User: The target is a bacterial ASCH domain-containing protein.

Target sequence: MATFELTTHPLAFAHMEGGVKTVFVMPWSTPLSVMSSGDRIEFDDLGSISIGMVKRYPSLDELLEAEGFVNVVPEADDPDHAARLLRTSPGWNQTAERSNGVLAFRVRWAKRKA

Starting antibody Fv: VH: QVQLQESGPGLVKPSETLSLTCTVSGGSISSRTSRWGWIRQPPGKGLEWIGSIYASGSTDYNPSLKSRVTISVDTSKNQFSLKMNSMTAADTAVYYCARDQEGDPYSLYYIGFKAFAYWGQGTLVTVSS VL: QSALTQPPSVSGAPGQRVAISCTGSSALIGAGSFVHWYQQLPRTAPKLLIYGSDNRASGVPDRFSGSQSGTSASLVITGLQPEDEADYFCQSYESSISAFVFGTGTKVTVL

Computed backbone of the complex, before any changes:
């Protein structure tokens, strides 16, 4: 089991904690590509999530269709809105997305940090 | 567009307490996505992280400095501060305030890393009698 | 107490390739860890250059690239320019003690 250190918005974490956001997504990168079931992501002082399944898609649009955009971005109105919210993140690497695709991390559980 | 500016005394006597303030402009310190840090650099030497504070008020400190460091936030003034007790000559350094690579507050699915994307200009603090 | 070790200096002529290594324990550079790189020009604050091991920060030229393998990370500058003469620091995060750790620093000299 490995623990990965990232940051996210408190509302996104709350959505994972509440079970409405069941998929966490990142552009592909070498460190993230080795994540597997049972690994964790720790989000600053918010808490952590456990990863169930990791799946790579050639594009964000394909990911959002396959996983269901509401499971990734519950507040989005449609898949295009979901994609725009993700791609405008400061840490979103669009070159990596175009070159290597995106990773879907199925959230097994979320635990808020006491 | 976020800008940070350190302020405080440039000279501190040995054994006294350093107090520095970082004023944030072009953004809100109370943003839920933000982590604010203090890093120092002795002249001609490397960078040393002192500690960080989240908008929640939670803090993390360098274990080697933890016993004498306090970081606080004042959201009404859009500032965060460093207090370091028992200063010695070894604490002479340029002190930087910095903000992590947090997303747009309206981006709910940003990707953030534990890195400092925005830095102040730095302020030299000399510890001398 | 973990450290990130970098060579004290590297040099190259304009147009050449230089590489800066950053090595540490698996707690700092390994599965679950990301390495970030900063450029510090003379008399200026550090500037985030590479984040997440291989992502260029906004405005950073294509000649800068980062990579990570095993317990080592690397910053590569191709087509070295005079303005690249600076100090370069790697940085990671040690989760067990909730600490940011900077590398020892590398001075790049353009000949």
């Amino acid at each position: 089991m490995a623990t990965f250190e990232l940051t996210t918005h408190p509302l996104a974490f709350a959505h994972m904690e509440g079970g409405v956001k069941t998929v966490f997504v990142m552009p592909w990168s070498t460190p993230l590509s080795v994540m597997s079931s049972g690994d964790r992501i720790e989000f600053d002082d918010l808490g952590s999530i456990s990863i169930g399944m990791v799946k790579r898609y050639p594009s964000l649009d394909e990911l959002l269709e396959a996983e269901g955009f509401v499971n990734v971005v519950p507040e989005a109105d449609d898949p295009d809105h979901a994609a725009r919210l993700l791609r405008t993140s400061p840490g979103w690497n669009q070159t990596a997305e175009r070159s290597n695709g995106v990773l879907a991390f199925r959230v097994r559980w979320a635990k808020r940090k006491a | 567009q976020v800008q940070l500016q350190e302020s405080g005394p440039g000279l501190v006597k040995p054994s006294e307490t350093l107090s520095l303030t970082c004023t944030v402009s072009g953004g809100s310190i109370s943003s839920r996505t933000s982590r604010w840090g203090w890093i120092r650099q002795p002249p001609g030497k490397g960078l040393e992280w002192i500690g960080s504070i989240y908008a929640s008020g939670s803090t993390d400190y360098n274990p080697s400095l933890k016993s004498r460091v306090t970081i606080s936030v004042d959201t009404s003034k859009n500032q965060f501060s460093l207090k370091m007790n028992s200063m010695t000559a070894a604490d002479t350094a340029v002190y930087y305030c910095a903000r992590d690579q947090e997303g747009d507050p309206y981006s709910l699915y940003y990707i953030g890393f534990k890195a400092f994307a925005y830095w102040g200009q730095g302020t030299l603090v000399t510890v001398s009698s | 107490q973990s450290a990130l070790t970098q060579p004290p200096s590297v040099s190259g002529a304009p147009g050449q390739r230089v590489a800066i290594s950053c090595t540490g324990s698996s707690a700092l550079i390994g599965a679950g860890s990301f390495v970030h790189w900063y450029q510090q020009l003379p008399r200026t604050a550090p500037k985030l250059l590479i984040y997440g091991s291989d992502n260029r920060a906004s405005g950073v030229p294509d000649r800068f690239s980062g990579s990570q393998s095993g317990t080592s990370a690397s910053l590569v500058i191709t087509g070295l320019q005079p303005e690249d003469e600076a100090d370069y620091f790697c940085q990671s995060y040690e989760s067990s003690i909730s600490a940011f750790v900077f590398g020892t620093g590398t001075k790049v000299t353009v000949l």

All structures, and every gain, loss or tie described here, are computed rather than measured.

What does the first trial, H:Lys114Arg, do? H: and L: mark the binder's heavy and light chains, each numbered sequentially.

Model: Predicted binding is reduced, so the starting design stays. In CDR-H3, H:Lys114 forms salt bridges with the target's Glu5 and Asp44. Arginine keeps the positive charge, yet the variant cannot be placed reliably on the target. Its broader tip may fit poorly between these acids.

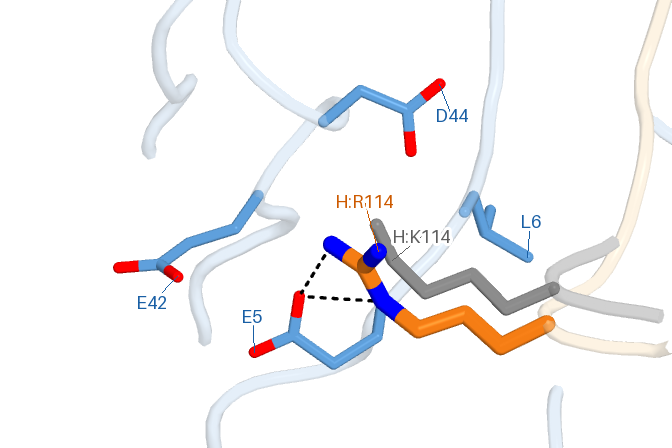
H:Lys114Arg, with the old side chain gray, the new one orange, and target Glu5, Leu6, Glu42 and Asp44 blue. Here and below, any dashes link polar atoms that lie close in one sampled model; only those that persist from model to model count as bonds in the text.

User: What about L:Asn55Gln?

Model: It outperforms the start in silico and becomes the best design so far. Both amides at this CDR-L2 position rest against target Asn93 and hydrogen-bond to it. What is new is a hydrogen bond from neighboring L:Asp54 to the backbone of target Thr30, suggesting that the longer side chain lets the loop settle more favorably.

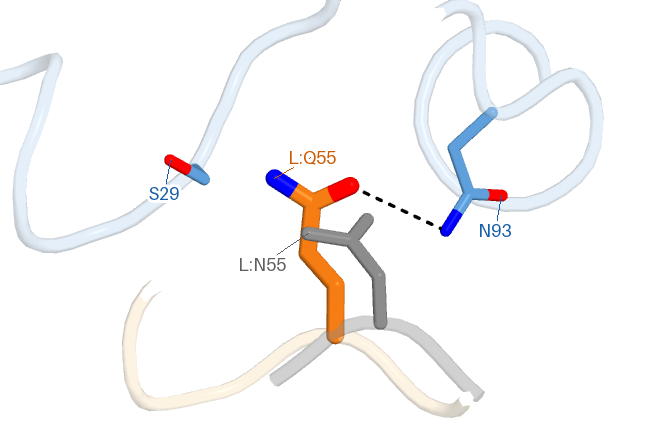
L:Asn55Gln beside target Ser29 and Asn93.

User: How does H:Gln101Pro fare?

Model: Predicted binding is greatly reduced, and the mutation is dropped. This CDR-H3 glutamine only grazes target Thr7, but with proline no dependable complex emerges. Proline restricts the backbone and removes its amide hydrogen, so the cost may lie in loop shape.

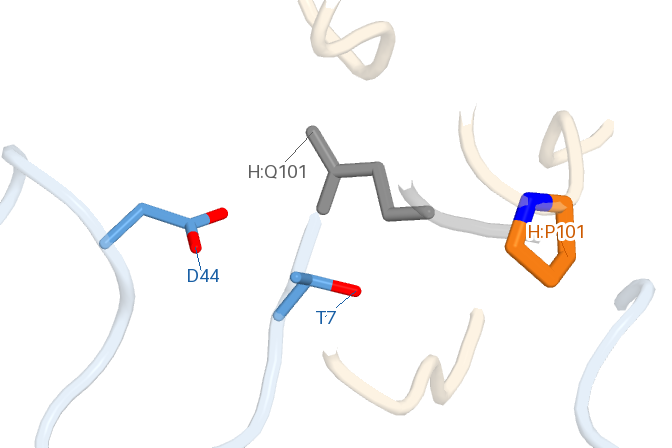
H:Gln101Pro overlaid on the earlier pose, with target Thr7 and Asp44.

User: And H:Gly103Met, in the same loop?

Model: It underperforms by a wide margin in silico, so glycine stays. H:Gly103 just brushes target Pro90, and the methionine variant has no trustworthy placement. The loop may need glycine's backbone freedom or lack room for a side chain here.

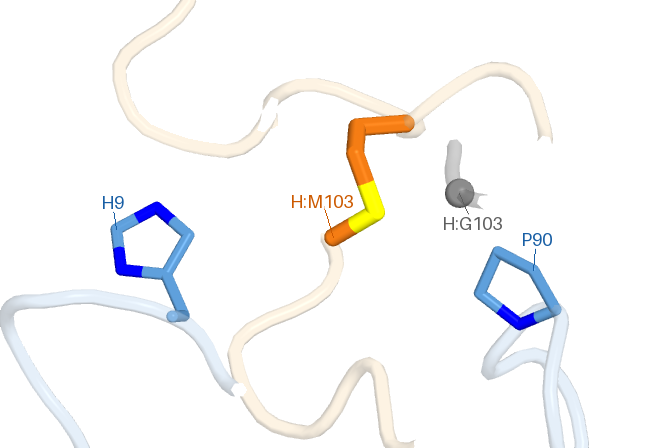
H:Gly103Met overlaid on the earlier pose, with target His9 and Pro90.

User: What happens with H:Glu102Arg + H:Leu108Phe + L:Tyr93Asn?

Model: Predicted binding is reduced, and none is kept. In CDR-H3, H:Glu102 hardly reaches the target, whereas arginine meets its Thr7, hydrogen-bonds to its Thr8 backbone and forms a salt bridge with its Asp44. H:Phe108 lies against target Leu11 and Glu75, where leucine met His9 and Leu11. In CDR-L3, asparagine gives up most of the tyrosine's packing on target Glu5. That loss may outweigh the new polar contacts, but the trial cannot separate the mutations.

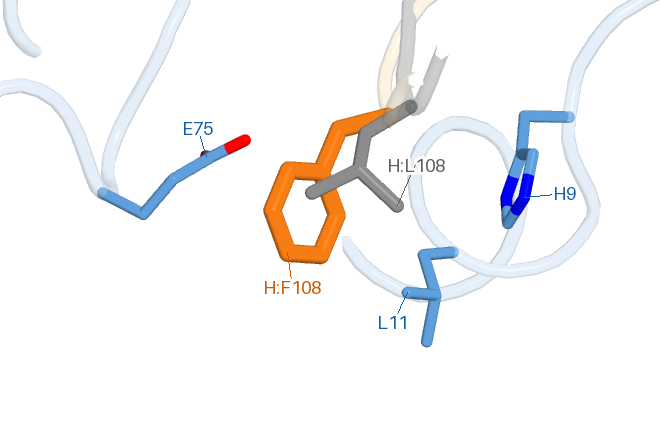
H:Leu108Phe with target His9, Leu11 and Glu75.

User: How about H:Tyr106Phe + L:Ala31Val + L:Phe34Leu?

Model: Together they improve predicted binding, and all three carry forward. In CDR-L1, valine packs against target Ala2 and Phe4, where alanine only skimmed Ala2. L:Leu34 keeps target Pro31 but, in this model, loses the phenylalanine's contacts with Phe4, Leu6 and Leu32. Neither ring at H:106 in CDR-H3 touches the target consistently. Redistributing hydrophobic bulk may suit this nonpolar patch, though no single mutation can be credited.

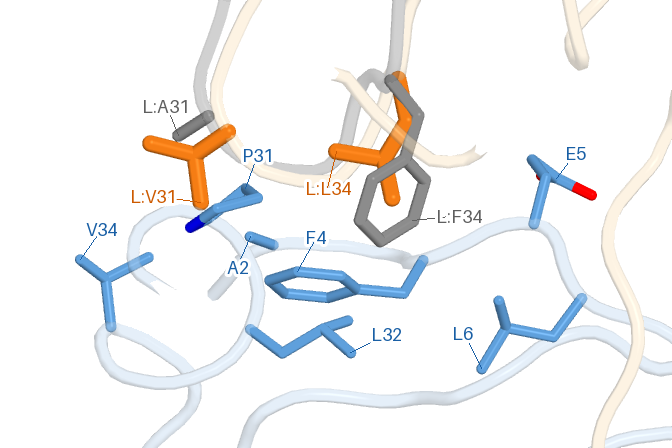
L:Phe34Leu + L:Ala31Val with target Ala2, Phe4, Leu6, Pro31 and Leu32.

User: What does L:Tyr51Gln do?

Model: This framework mutation outperforms the best design so far in silico and is kept. Tyrosine lightly touches target Pro90 and Gly91, and glutamine is just as peripheral at Gly91 and Asn93. Nearby, however, CDR-L2 gains hydrogen bonds: the L:Gly52 backbone to target Ser29, L:Asp54 to target Thr30, and L:Gln55 to the target's Pro27 backbone. Packing is lost between H:Phe113 and target Gly91, and between L:Asp54 and target Pro31. Removing the ring plausibly lets CDR-L2 align its polar groups better.

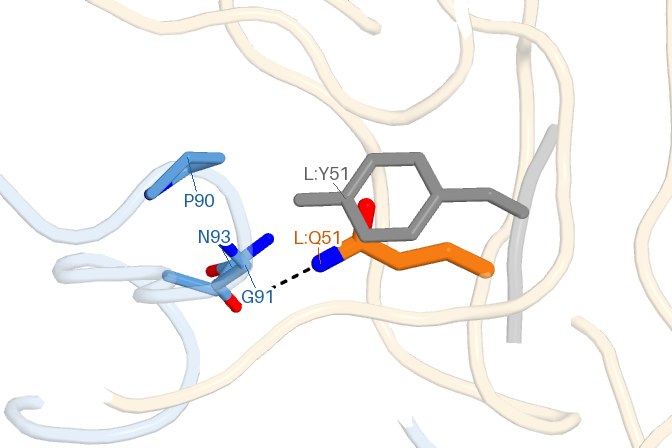
L:Tyr51Gln near target Pro90, Gly91 and Asn93.

User: And H:Thr33Ser + H:Gln101Ala + L:Val31Ala?

Model: Predicted binding is essentially unchanged, and the set is not adopted. In CDR-H1, serine rests on target Pro10, where threonine rested on His9. H:Ala101 trades packing on target Pro90 for a glancing touch of Thr7, and L:Ala31 scarcely reaches target Ala2. The backbone hydrogen bond between H:Ile111 and target Gly91 also disappears. The contacts do not explain why these losses cost so little.

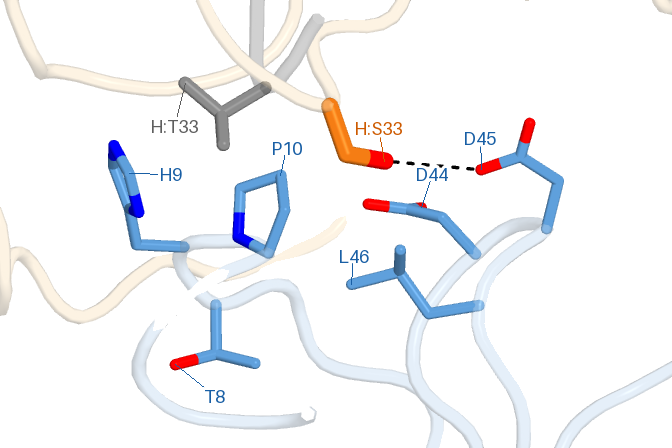
H:Thr33Ser with target His9, Pro10, Asp44 and Asp45.

User: What comes of H:Gly103Pro + H:Lys114Pro + L:Leu34Phe?

Model: Predicted binding is sharply reduced, so all are discarded. Beforehand, H:Gly103 sits at the edge of target Pro90, H:Lys114 pairs with target Glu5 and Asp44, and L:Leu34 lies on target Phe4 and Pro31. The variant's arrangement is too uncertain to read. Losing the lysine's charge while stiffening CDR-H3 with prolines is a likely cause, although neither effect is isolated.

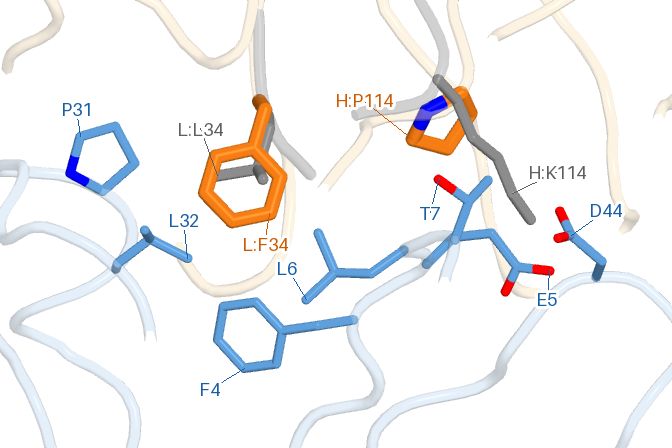
L:Leu34Phe + H:Lys114Pro with target Phe4, Glu5, Pro31 and Asp44.

User: What about H:Thr33Ile + H:Gly112Gln + L:Asp54Trp?

Model: In silico the combination underperforms severely and is set aside. In the best design so far, H:Thr33 contacts target His9, H:Gly112 in CDR-H3 bonds backbone to backbone with target Thr7, and L:Asp54 hydrogen-bonds to target Thr30. No credible complex is predicted after the change. Each mutation adds bulk, which could crowd these close contacts, but the blame cannot be apportioned.

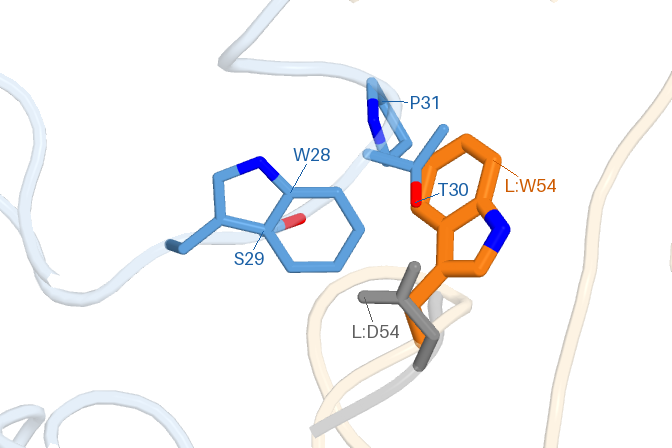
L:Asp54Trp overlaid on the earlier pose, with target Trp28, Ser29, Thr30 and Pro31.

User: How does L:Gln55Tyr compare?

Model: Predicted binding is reduced, and glutamine stays. Glutamine hydrogen-bonds to the target backbone at Pro27 and Trp28. Tyrosine keeps the Pro27 bond and adds packing on target Met26 and Pro27, but loses the Trp28 bond and contact with Ala96. Hydrogen bonds also vanish from H:Ile111, L:Gly52 and L:Asp54 to target Gly91, Ser29 and Thr30, respectively. The ring seems to disturb a polar network that a slender amide supports.

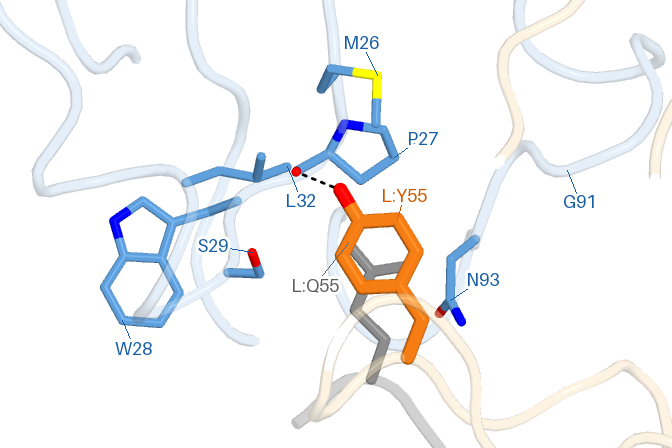
L:Gln55Tyr with target Met26, Pro27, Trp28, Ser29 and Asn93.

User: And H:Leu108Pro + H:Lys114Pro + L:Ala99Tyr?

Model: This set falls far short of the best design so far in silico, and nothing carries forward. H:Leu108 normally lies against target Leu11 and Glu75, and H:Lys114 bridges target Glu5 and Asp44, while L:Ala99 in CDR-L3 makes no lasting contact. The variant's position on the target is unresolved. Again, a distorted CDR-H3 and the missing positive charge are plausible explanations.

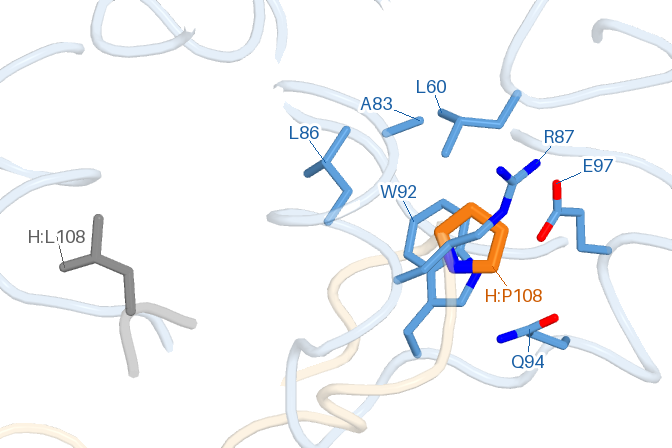
H:Leu108Pro overlaid on the earlier pose, with target Leu86, Arg87, Trp92 and Gln94.

User: What does H:Leu108Arg do by itself?

Model: It greatly reduces predicted binding, so leucine remains. Arginine still touches target Leu11, and its backbone hydrogen-bonds to target His9. However, it loses the packing on target Glu75 without forming a salt bridge there, and the bond from L:Gly52 to target Ser29 goes too. Despite the nearby acid, this site appears to prefer a compact nonpolar side chain.

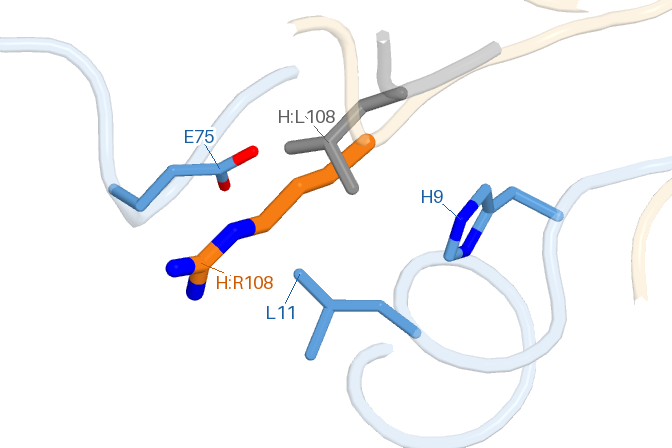
H:Leu108Arg beside target His9, Leu11 and Glu75.

User: What happens when H:Gln101Pro is tried on the current background?

Model: It underperforms in silico again, though by a smaller margin, and is not kept. This time the complex can be modelled, and proline packs against target Pro90 as glutamine does. That contact does not explain the drop. Since alanine is tolerated here in a combined trial, proline's backbone constraint is the likelier cause.

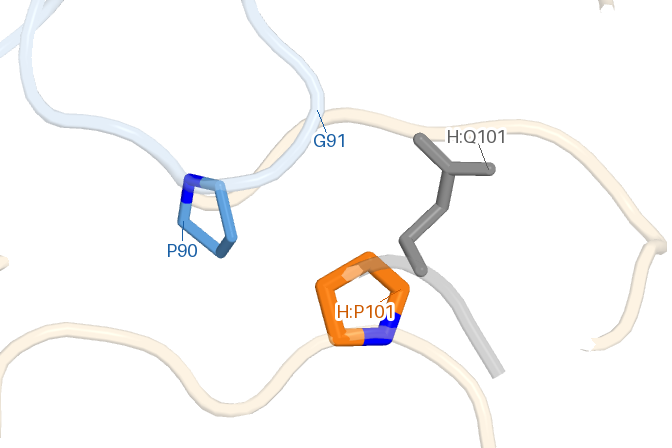
H:Gln101Pro with target Pro90 and Gly91.

User: How does H:Glu102Gly fare?

Model: Predicted binding is improved, and the mutation is kept. Glutamate only grazes target Pro90, and glycine only grazes Thr7, but contacts shift further along CDR-H3. H:Tyr109 gains a hydrogen bond to the target's Thr8 backbone and packing on its His9, while H:Tyr110 gains packing on target Glu75. L:Val31 and L:Gln68 lose their packing on target Ala2 and Pro31, respectively. Glycine's flexibility, or removal of a charge near an acidic surface, may help seat the tyrosines.

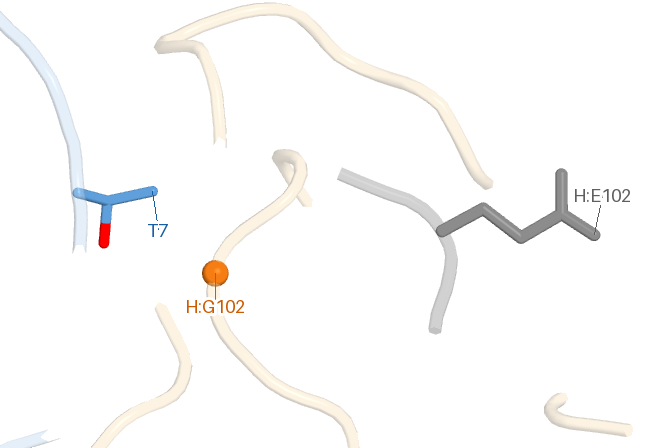
H:Glu102Gly near target Thr7, with the old binder overlaid on the new pose.

User: Which design is best overall?

Model: The one carrying H:Glu102Gly + H:Tyr106Phe + L:Ala31Val + L:Phe34Leu + L:Tyr51Gln + L:Asn55Gln. It far outperforms the start in silico, and its interface is predicted with confidence.

Its sequence: VH: QVQLQESGPGLVKPSETLSLTCTVSGGSISSRTSRWGWIRQPPGKGLEWIGSIYASGSTDYNPSLKSRVTISVDTSKNQFSLKMNSMTAADTAVYYCARDQGGDPFSLYYIGFKAFAYWGQGTLVTVSS VL: QSALTQPPSVSGAPGQRVAISCTGSSALIGVGSLVHWYQQLPRTAPKLLIQGSDQRASGVPDRFSGSQSGTSASLVITGLQPEDEADYFCQSYESSISAFVFGTGTKVTVL

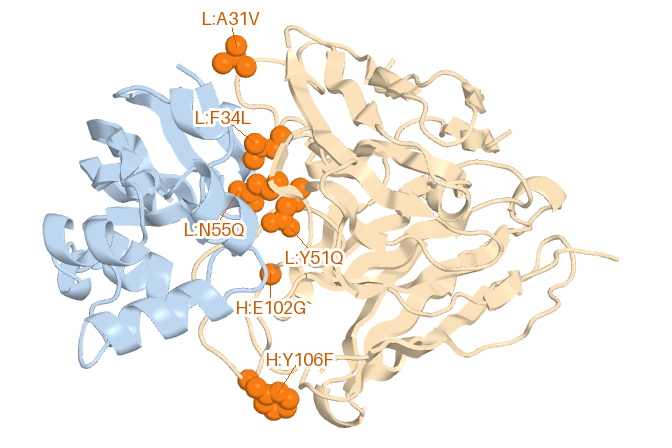
The whole final complex, with the target pale blue, the binder pale orange and side chains that differ from the start as orange spheres.

User: What does this target want from a binder?

Model: The predictions favor a hydrophobic and aromatic stretch in CDR-H3. H:Leu108 covers target His9, Leu11 and Glu75. H:Tyr109 and H:Tyr110 combine packing with hydrogen bonds around target Thr8, Glu75 and Ser89, while H:Ile111 and H:Phe113 meet the nonpolar patch around target Met26. H:Gly112 pairs with the target's Thr7 backbone. The acidic patch suits positive partners: H:Lys114 for target Glu5 and Asp44, with H:Arg35 also engaging Asp44.

On the light chain, they favor polar side chains at L:Gln51, L:Asp54 and L:Gln55, which hydrogen-bond to the target backbone at Gly91, Thr30, and Pro27 and Trp28, respectively. Nonpolar L:Leu34 covers target Phe4, Leu6 and Pro31, and L:Tyr93 rests on target Glu5.

They also favor glycine at H:102 and H:103, probably for loop shape. They disfavor proline at H:101, methionine at H:103, arginine at H:108 or H:114, and tyrosine at L:55, along with combinations that put prolines into CDR-H3 or bulk beside close hydrogen bonds.